The starting design is a 71-residue minibinder set against a DUF3990 domain-containing protein from a Poribacteria bacterium.

Target: MYLYHGSKQSFPTLKKRQAHAPPGRPPEEALDAIYLTPDFLFAFACAARPPGTSDMDLIKRLISFDNPDQFDPDETVYIYFVDLTKISDDKKIYIDPWQVAVTENEIIPDKVETYKAGDLWKYYRLVDNWD

Starting design: GKITPEELARYLAVVLETGKLFFAVYLGLDEKDINVELEYDPKTHIVTAREVKHGVRFTVDLDKGTAKVHN

The two are predicted to dock like this:
């Protein structure tokens, strides 16, 4: 069973970092942690999104960008695969179906796959408003 | 907003697939051993996904695209 982490950066390992969350979000979204997801497509969106804030509906597969002009479909994105059984249960905080905060200092990924950011449009639709 | 029957079927399929993955991760079981029961409230547009054997569940608000885990 894999958990996923998406990034535009190539790392030899995943290191915990202080996260920040908008007002009104659960405090567990703002931990010093490595954030993983069982949803590959969520990890992909996190990696492929342009700078700034993005909003997502992970059921409807809709996404919006604060800075849509900064989206680069040719940019390389990295999807890190982490075997769940390598993470001690006391180091995992389950926030929601898409977010697992891992409190280990560092994780060596089992596998890394590369993609083009433009593959995002195989799975998500871009929206201007959330009407 | 209105949700058509075709849209609802698609959204429920996503919740079911997400629920199998999440519950497998949460319970430390193979996905094939996860059985998920869905309940949908058409007045609130809230879906409840429950793992049948262990009773862990989450709710999804289809209007907001948000979820909450219940133990």
């Amino acid at each position: 069973m894999y958990l996923y982490h998406g990034s535009k950066q190539s790392f030899p390992t995943l290191k915990k970092r202080q996260a920040h969350a908008p007002p009104g979000r659960p405090p567990e979204e703002a931990l010093d942690a490595i954030y993983l997801t069982p949803d590959f497509l969520f990890a992909f969106a996190c990696a492929a999104r342009p700078p700034g804030t993005s909003d997502m509906d992970l059921i409807k597969r809709l996404i919006s960008f604060d800075n849509p002009d900064q989206f680069d479909p040719d940019e390389t994105v990295y999807i890190y695969f982490v075997d769940l059984t390598k993470i001690s249960d006391d180091k995992k905080i389950y926030i929601d179906p898409w977010q697992v905060a891992v409190t280990e200092n560092e994780i060596i990924p089992d596998k890394v796959e590369t993609y083009k950011a433009g593959d995002l449009w195989k799975y998500y639709r871009l929206v201007d408003n959330w009407d | 907003g209105k949700i058509t029957p075709e849209e609802l079927a698609r959204y429920l399929a996503v919740v079911l697939e997400t629920g199998k993955l999440f519950f497998a991760v949460y319970l430390g079981l193979d996905e094939k051993d996860i059985n998920v029961e869905l309940e949908y409230d058409p007045k609130t547009h809230i879906v409840t996904a429950r793992e049948v054997k262990h009773g862990v569940r989450f709710t999804v608000d289809l209007d907001k695209g948000t979820a909450k885990v219940h133990n």

Every structure and binding outcome here is predicted; none has been measured.

The binder lays its first helix across a site made largely of loops and strands. Its Y11, V14 and V15 gather around target I59, and its T18 meets target W98. Farther along, binder F22, V25 and Y26 surround target Y94, with V25 also reaching target M1, L3 and L84. From the binder's strands, F58, A67 and V69 cover the target's D96 to W98 stretch.

## Mutant 1: positions 16 and 26

The first helix takes L to E at position 16 and Y to L at position 26. L16 has no lasting contact, while Y26 rests on target Y94. Predicted binding is on par with that of the start, which remains the working design. E16 stays free of the target and L26 still meets Y94, suggesting that this contact does not require a ring.

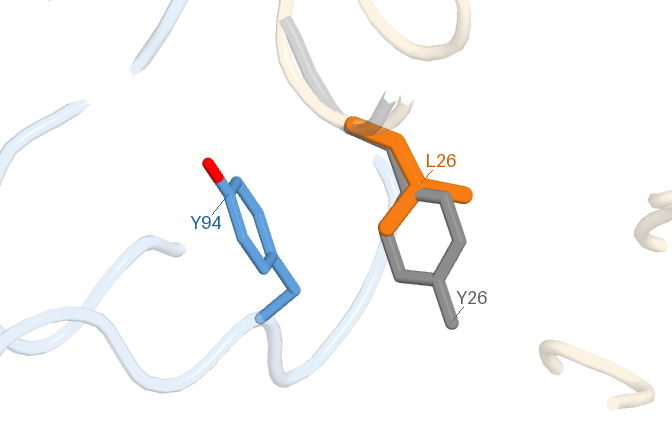
Y to L at position 26 beside target Y94, with the old side chain gray, the new one orange and the target blue. Each close-up shows one of several predicted models, with close polar atoms joined by dashes; the description keeps to bonds found in a majority of the models.

## Mutant 2: position 67

A to I at position 67 enlarges a fourth-strand residue lying against target P97 and W98. The prediction is a probable impairment, and the change is dropped. The binder can no longer be placed reliably, perhaps because isoleucine needs more room than this spot offers.

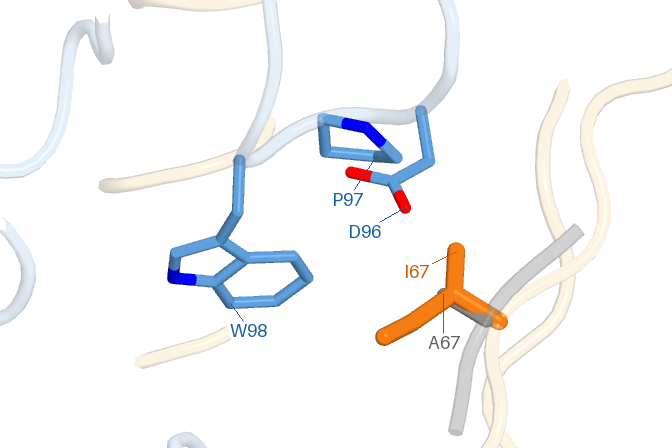
A to I at position 67, with target D96, P97 and W98.

## Mutant 3: position 22

F to R at position 22 replaces a ring that touches target Y94 and P97. Once arginine is in the sequence, affinity is expected to be much lower, so F22 stays. No dependable binding arrangement emerges. Putting a charge into this largely nonpolar contact is probably costly.

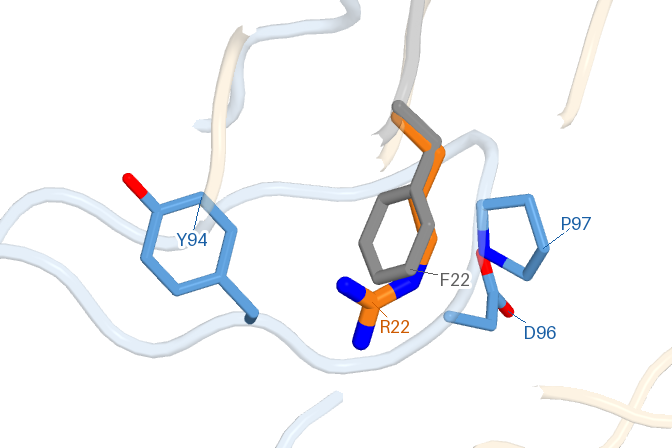
F to R at position 22, with target Y94, D96 and P97.

## Mutant 4: positions 60 and 65

V to M at position 60 comes with G to Y at position 65. V60 contacts target I59, and G65 grazes target D57. If the binder takes on both, its engagement is predicted to suffer, and neither is kept. The modelled placement becomes uncertain; either larger side chain could be crowding the interface.

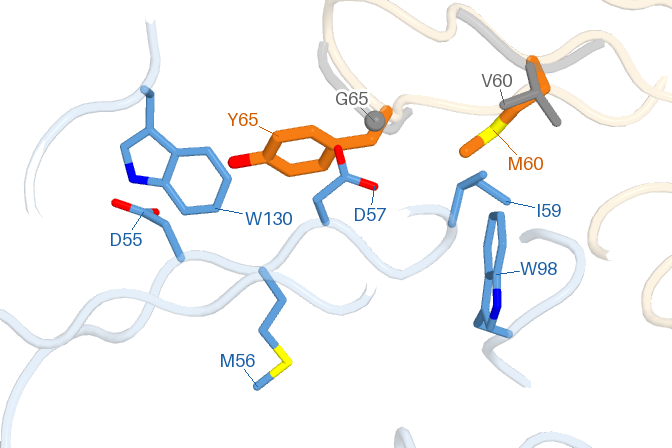
G to Y at position 65 and V to M at position 60, with target residues including D57, I59 and W98.

## Mutant 5: position 9

A to K at position 9 alters a helix residue with no regular partner on the target. With lysine in place, the binder is predicted to outperform the working design, and K9 is carried forward. It finds no steady partner either, so the contacts do not explain the gain.

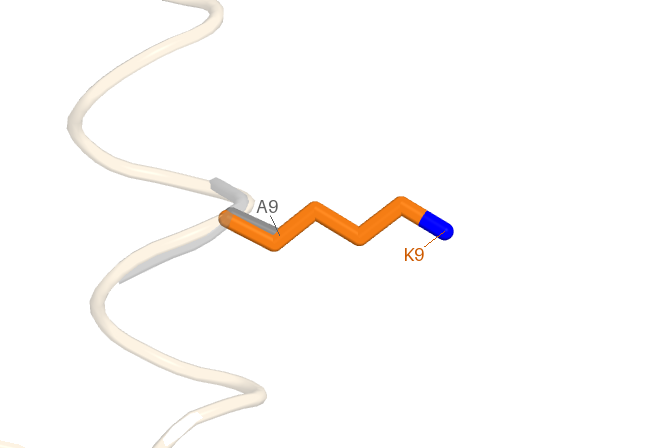
A to K at position 9, with no target residue near enough to draw.

## Mutant 6: positions 14 and 67

V to F at position 14 is paired with A to I at position 67. V14 sits against target I59, and A67 against target P97 and W98. Predicted binding is far worse than that of the working design, and the pair is discarded. There is no trustworthy model of the complex. Isoleucine was already unfavorable alone; phenylalanine may add crowding, but its share is not isolated.

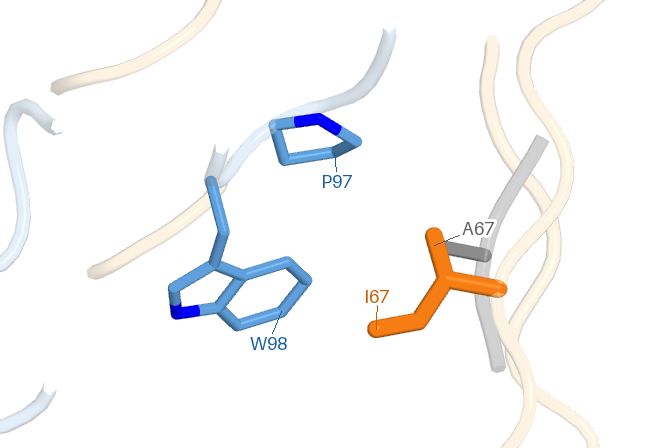
A to I at position 67, with target P97 and W98.

## Mutant 7: position 26

Y to K at position 26 replaces the ring lying on target Y94. The computed result is a probable impairment, so Y26 stays. K26 still reaches Y94, and binder F22 picks up target D96. Since leucine was tolerated, the position seems to prefer a substantial hydrophobic surface to a flexible, charged chain.

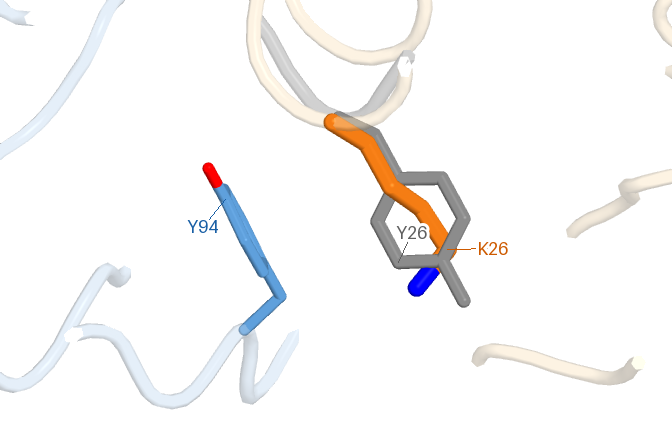
Y to K at position 26, with target Y94.

## Mutant 8: position 67

A to V at position 67 adds two methyl groups to the residue facing target P97 and W98. Once valine is present, affinity is predicted to be lower, and alanine is retained. As with isoleucine, the binder finds no convincing position. Even a small branched side chain appears to be too much here.

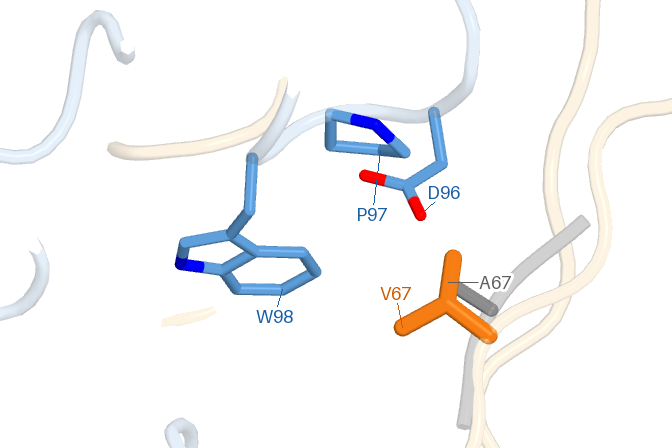
A to V at position 67, with target D96, P97 and W98.

## Mutant 9: positions 22 and 62

The changes are F to M at position 22 and L to F at position 62. F22 touches target Y94 and P97, while L62, in a loop, touches target I59 and makes a backbone hydrogen bond with target K60. If the binder takes on both, its modelled engagement will likely be impaired, so both are dropped. The docking is too uncertain to read. Losing the ring at 22 or adding bulk at 62 could be responsible.

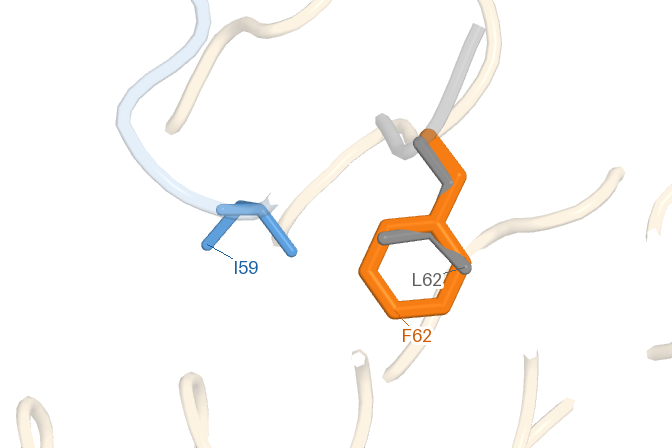
L to F at position 62, with target I59.

## Mutant 10: position 21

L to F at position 21 enlarges a helix residue that only brushes target P38. With phenylalanine in place, the binder is predicted to underperform the working design, and L21 stays. The ring meets target M1, L3 and P38, but binder V15, A24 and V25 lose target I59, M1 and L3, respectively. It probably makes room for itself by shifting the helix.

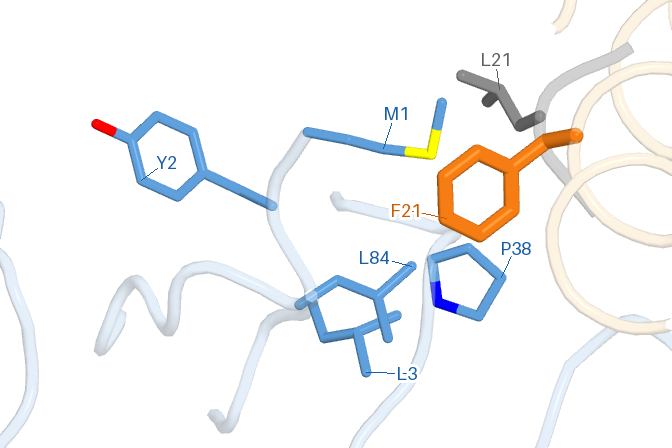
L to F at position 21, with target residues including M1, L3 and P38.

## Mutant 11: position 69

V to I at position 69 lengthens a fourth-strand side chain resting on target D96. Predicted binding is far better than that of the working design, and I69 joins K9. Isoleucine keeps D96 and also reaches target Y94; meanwhile, binder V25 gains target P38 and binder F22 gives up Y94. The extra carbon plausibly fills a gap while preserving the branching that suits a strand.

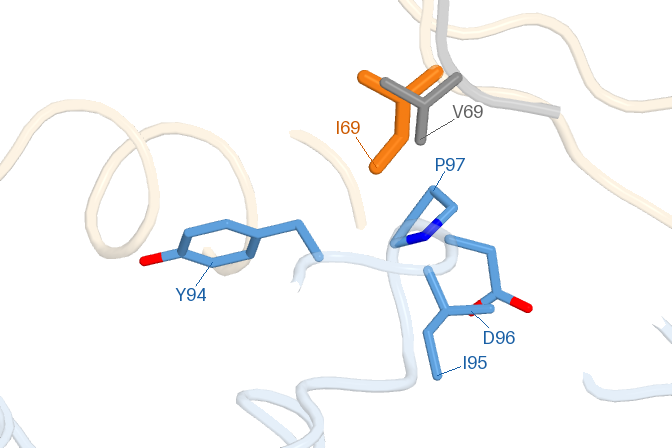
V to I at position 69, with target Y94, I95, D96 and P97.

## Mutant 12: positions 11 and 18

Y to D at position 11 accompanies T to R at position 18. Y11 lies on target I59 and K60, and T18 on target W98. The prediction is a probable impairment, and neither change is kept.

D11 retains I59 and forms a salt bridge with K60. R18 forms one with target D39 and hydrogen bonds to the backbone of target L58, but sits near the like-charged target R61. Binder L21 gains target P38 as binder V25 loses it, and binder V15 leaves I59. The new ion pairs may not repay the repulsion, the lost packing and the cost of shedding water.

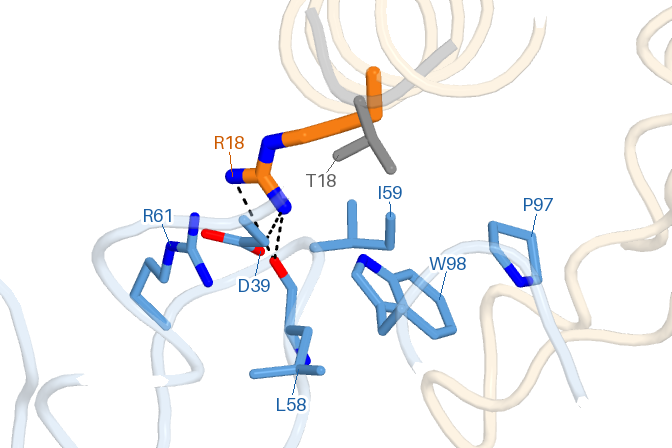
T to R at position 18, with target residues including D39, L58, R61 and W98.

## Mutant 13: positions 21 and 24

L to F at position 21 now comes with A to K at position 24. L21 skims target P38, and A24 contacts target M1. Once both are in the sequence, affinity is expected to be much lower, so the working design stands.

F21 again meets target M1, L3 and P38, and K24 keeps M1. Binder V60 and I69 gain target W98 and I95, respectively, but binder V15 loses target I59 and binder V25 loses L3 and P38. This resembles the disturbance from F21 alone, and the lysine's share is unclear.

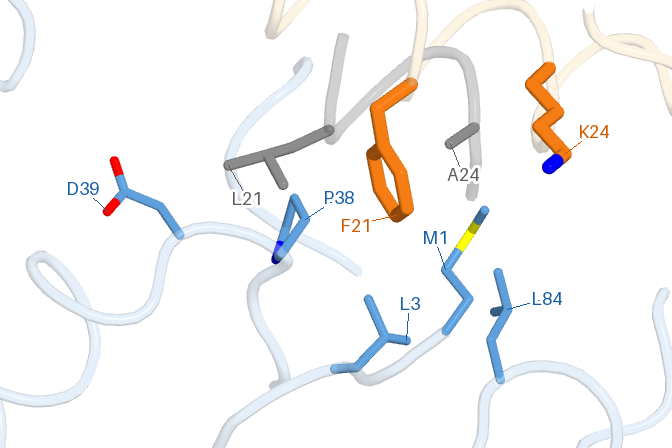
L to F at position 21 and A to K at position 24, with target residues including M1, L3 and P38.

## Mutant 14: positions 11 and 14

Y to A at position 11 is combined with V to Y at position 14. Both old residues touch target I59, and Y11 also touches target K60. If the binder takes on this pair, its engagement is predicted to be severely impaired, and the pair is set aside.

A11 hardly reaches I59. Y14 contacts target L58, I59 and R61 and hydrogen bonds to target D39. Binder F22 regains target Y94, but binder V25 loses target P38, and binder L62 loses its backbone hydrogen bond with K60. The large ring may be wedging the partners apart, though trimming position 11 could also matter.

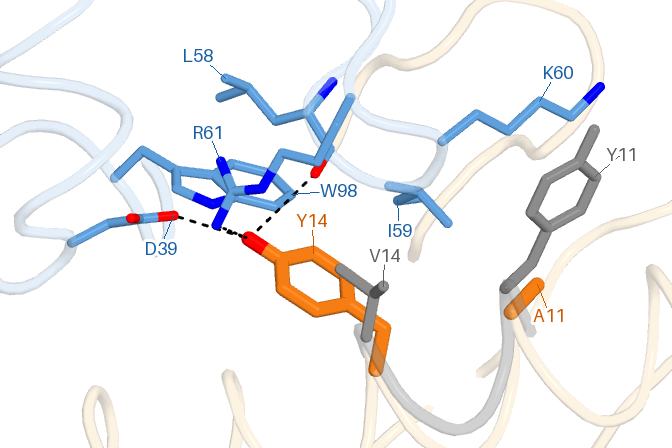
V to Y at position 14 and Y to A at position 11, with target residues including D39, I59, K60 and R61.

## Mutant 15: position 10

R to D at position 10 reverses the charge of a helix residue with no persistent target contact. With aspartate in place, the binder is predicted to match the working design, which keeps R10. D10 is likewise unengaged, so charge here seems to matter little.

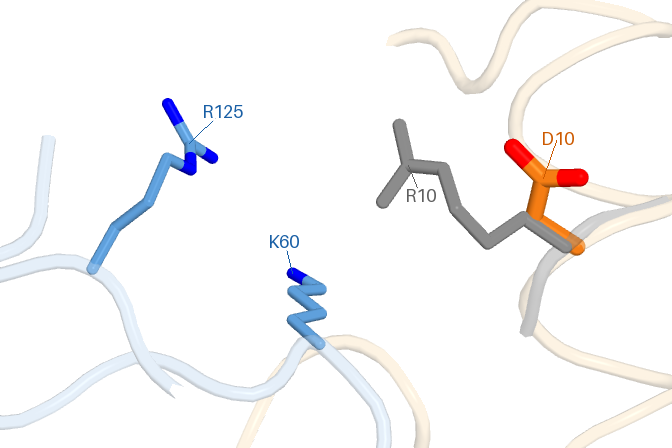
R to D at position 10, with target K60 and R125.

## Mutant 16: position 15

V to I at position 15 adds a carbon to a side chain touching target I59. Computed binding is worse than that of the working design, so V15 stays. I15 still meets I59, binder I69 gains target P97, and target P38 passes from binder V25 to L21. The added bulk may nudge the helix, but the contacts give no clear cause.

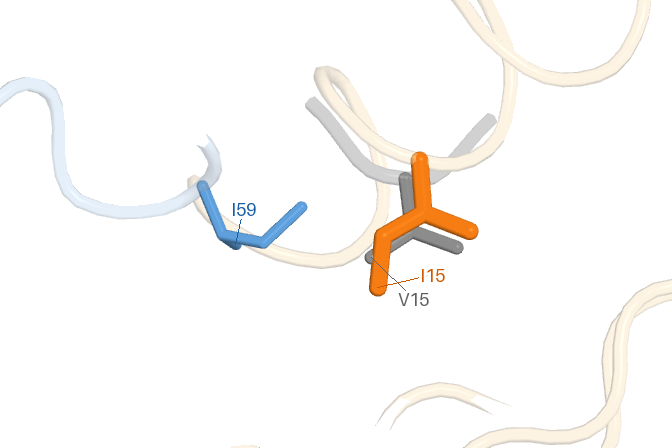
V to I at position 15, with target I59.

## Mutant 17: positions 11 and 31

Y to Q at position 11 comes with E to I at position 31. Y11 rests on target I59 and K60, while E31, in a loop, has no stable contact. The prediction is a probable improvement, and both changes are kept. Q11 holds I59 without K60, I31 just grazes target M1, and binder F22 recovers target Y94. That restored packing may help, but neither change can be credited separately.

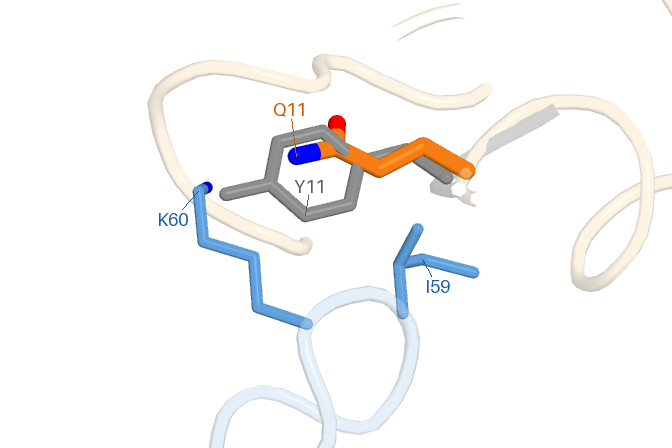
Y to Q at position 11, with target I59 and K60.

## What the target wants

The best design overall carries K9, Q11, I31 and I69. It is predicted to bind far better than the start, with a confidently modelled interface.

Final design: GKITPEELKRQLAVVLETGKLFFAVYLGLDIKDINVELEYDPKTHIVTAREVKHGVRFTVDLDKGTAKIHN

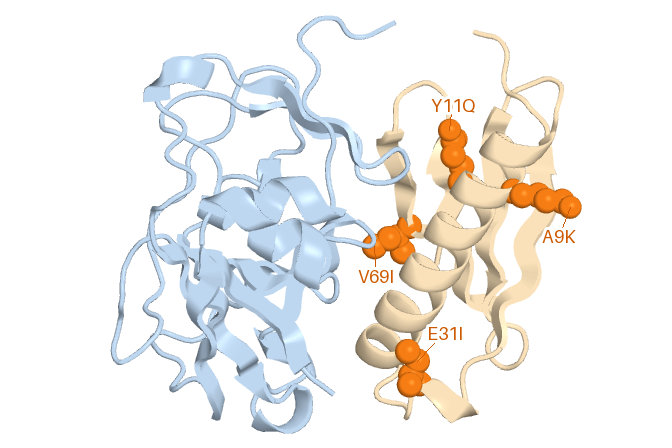
The whole final complex, with the target pale blue, the binder pale orange and side chains that differ from the start as orange spheres.

The predictions favor a close, mostly nonpolar fit. Around target I59, that means keeping the compact binder V14, V15 and V60, along with the backbone hydrogen bond between binder L62 and target K60; position 11 need not be aromatic. Along target Y94 to W98, they favor phenylalanine at binder position 22, tyrosine or leucine at 26, a small alanine at 67 and, most clearly, isoleucine at 69, with T18 and F58 retained. Binder A24 and V25 cover the patch around target M1. Lysine at 9 is also favored, for no evident structural reason.

The predictions argue against branching at binder position 67, extra bulk at 15 or 21, and positive charge at 22 or 26. Rings at 14 and charges at 11 and 18 also look unfavorable, though they appear only in paired changes. Above all, new contacts, even salt bridges, are no guarantee of better predicted binding when they disturb the packing of the first helix.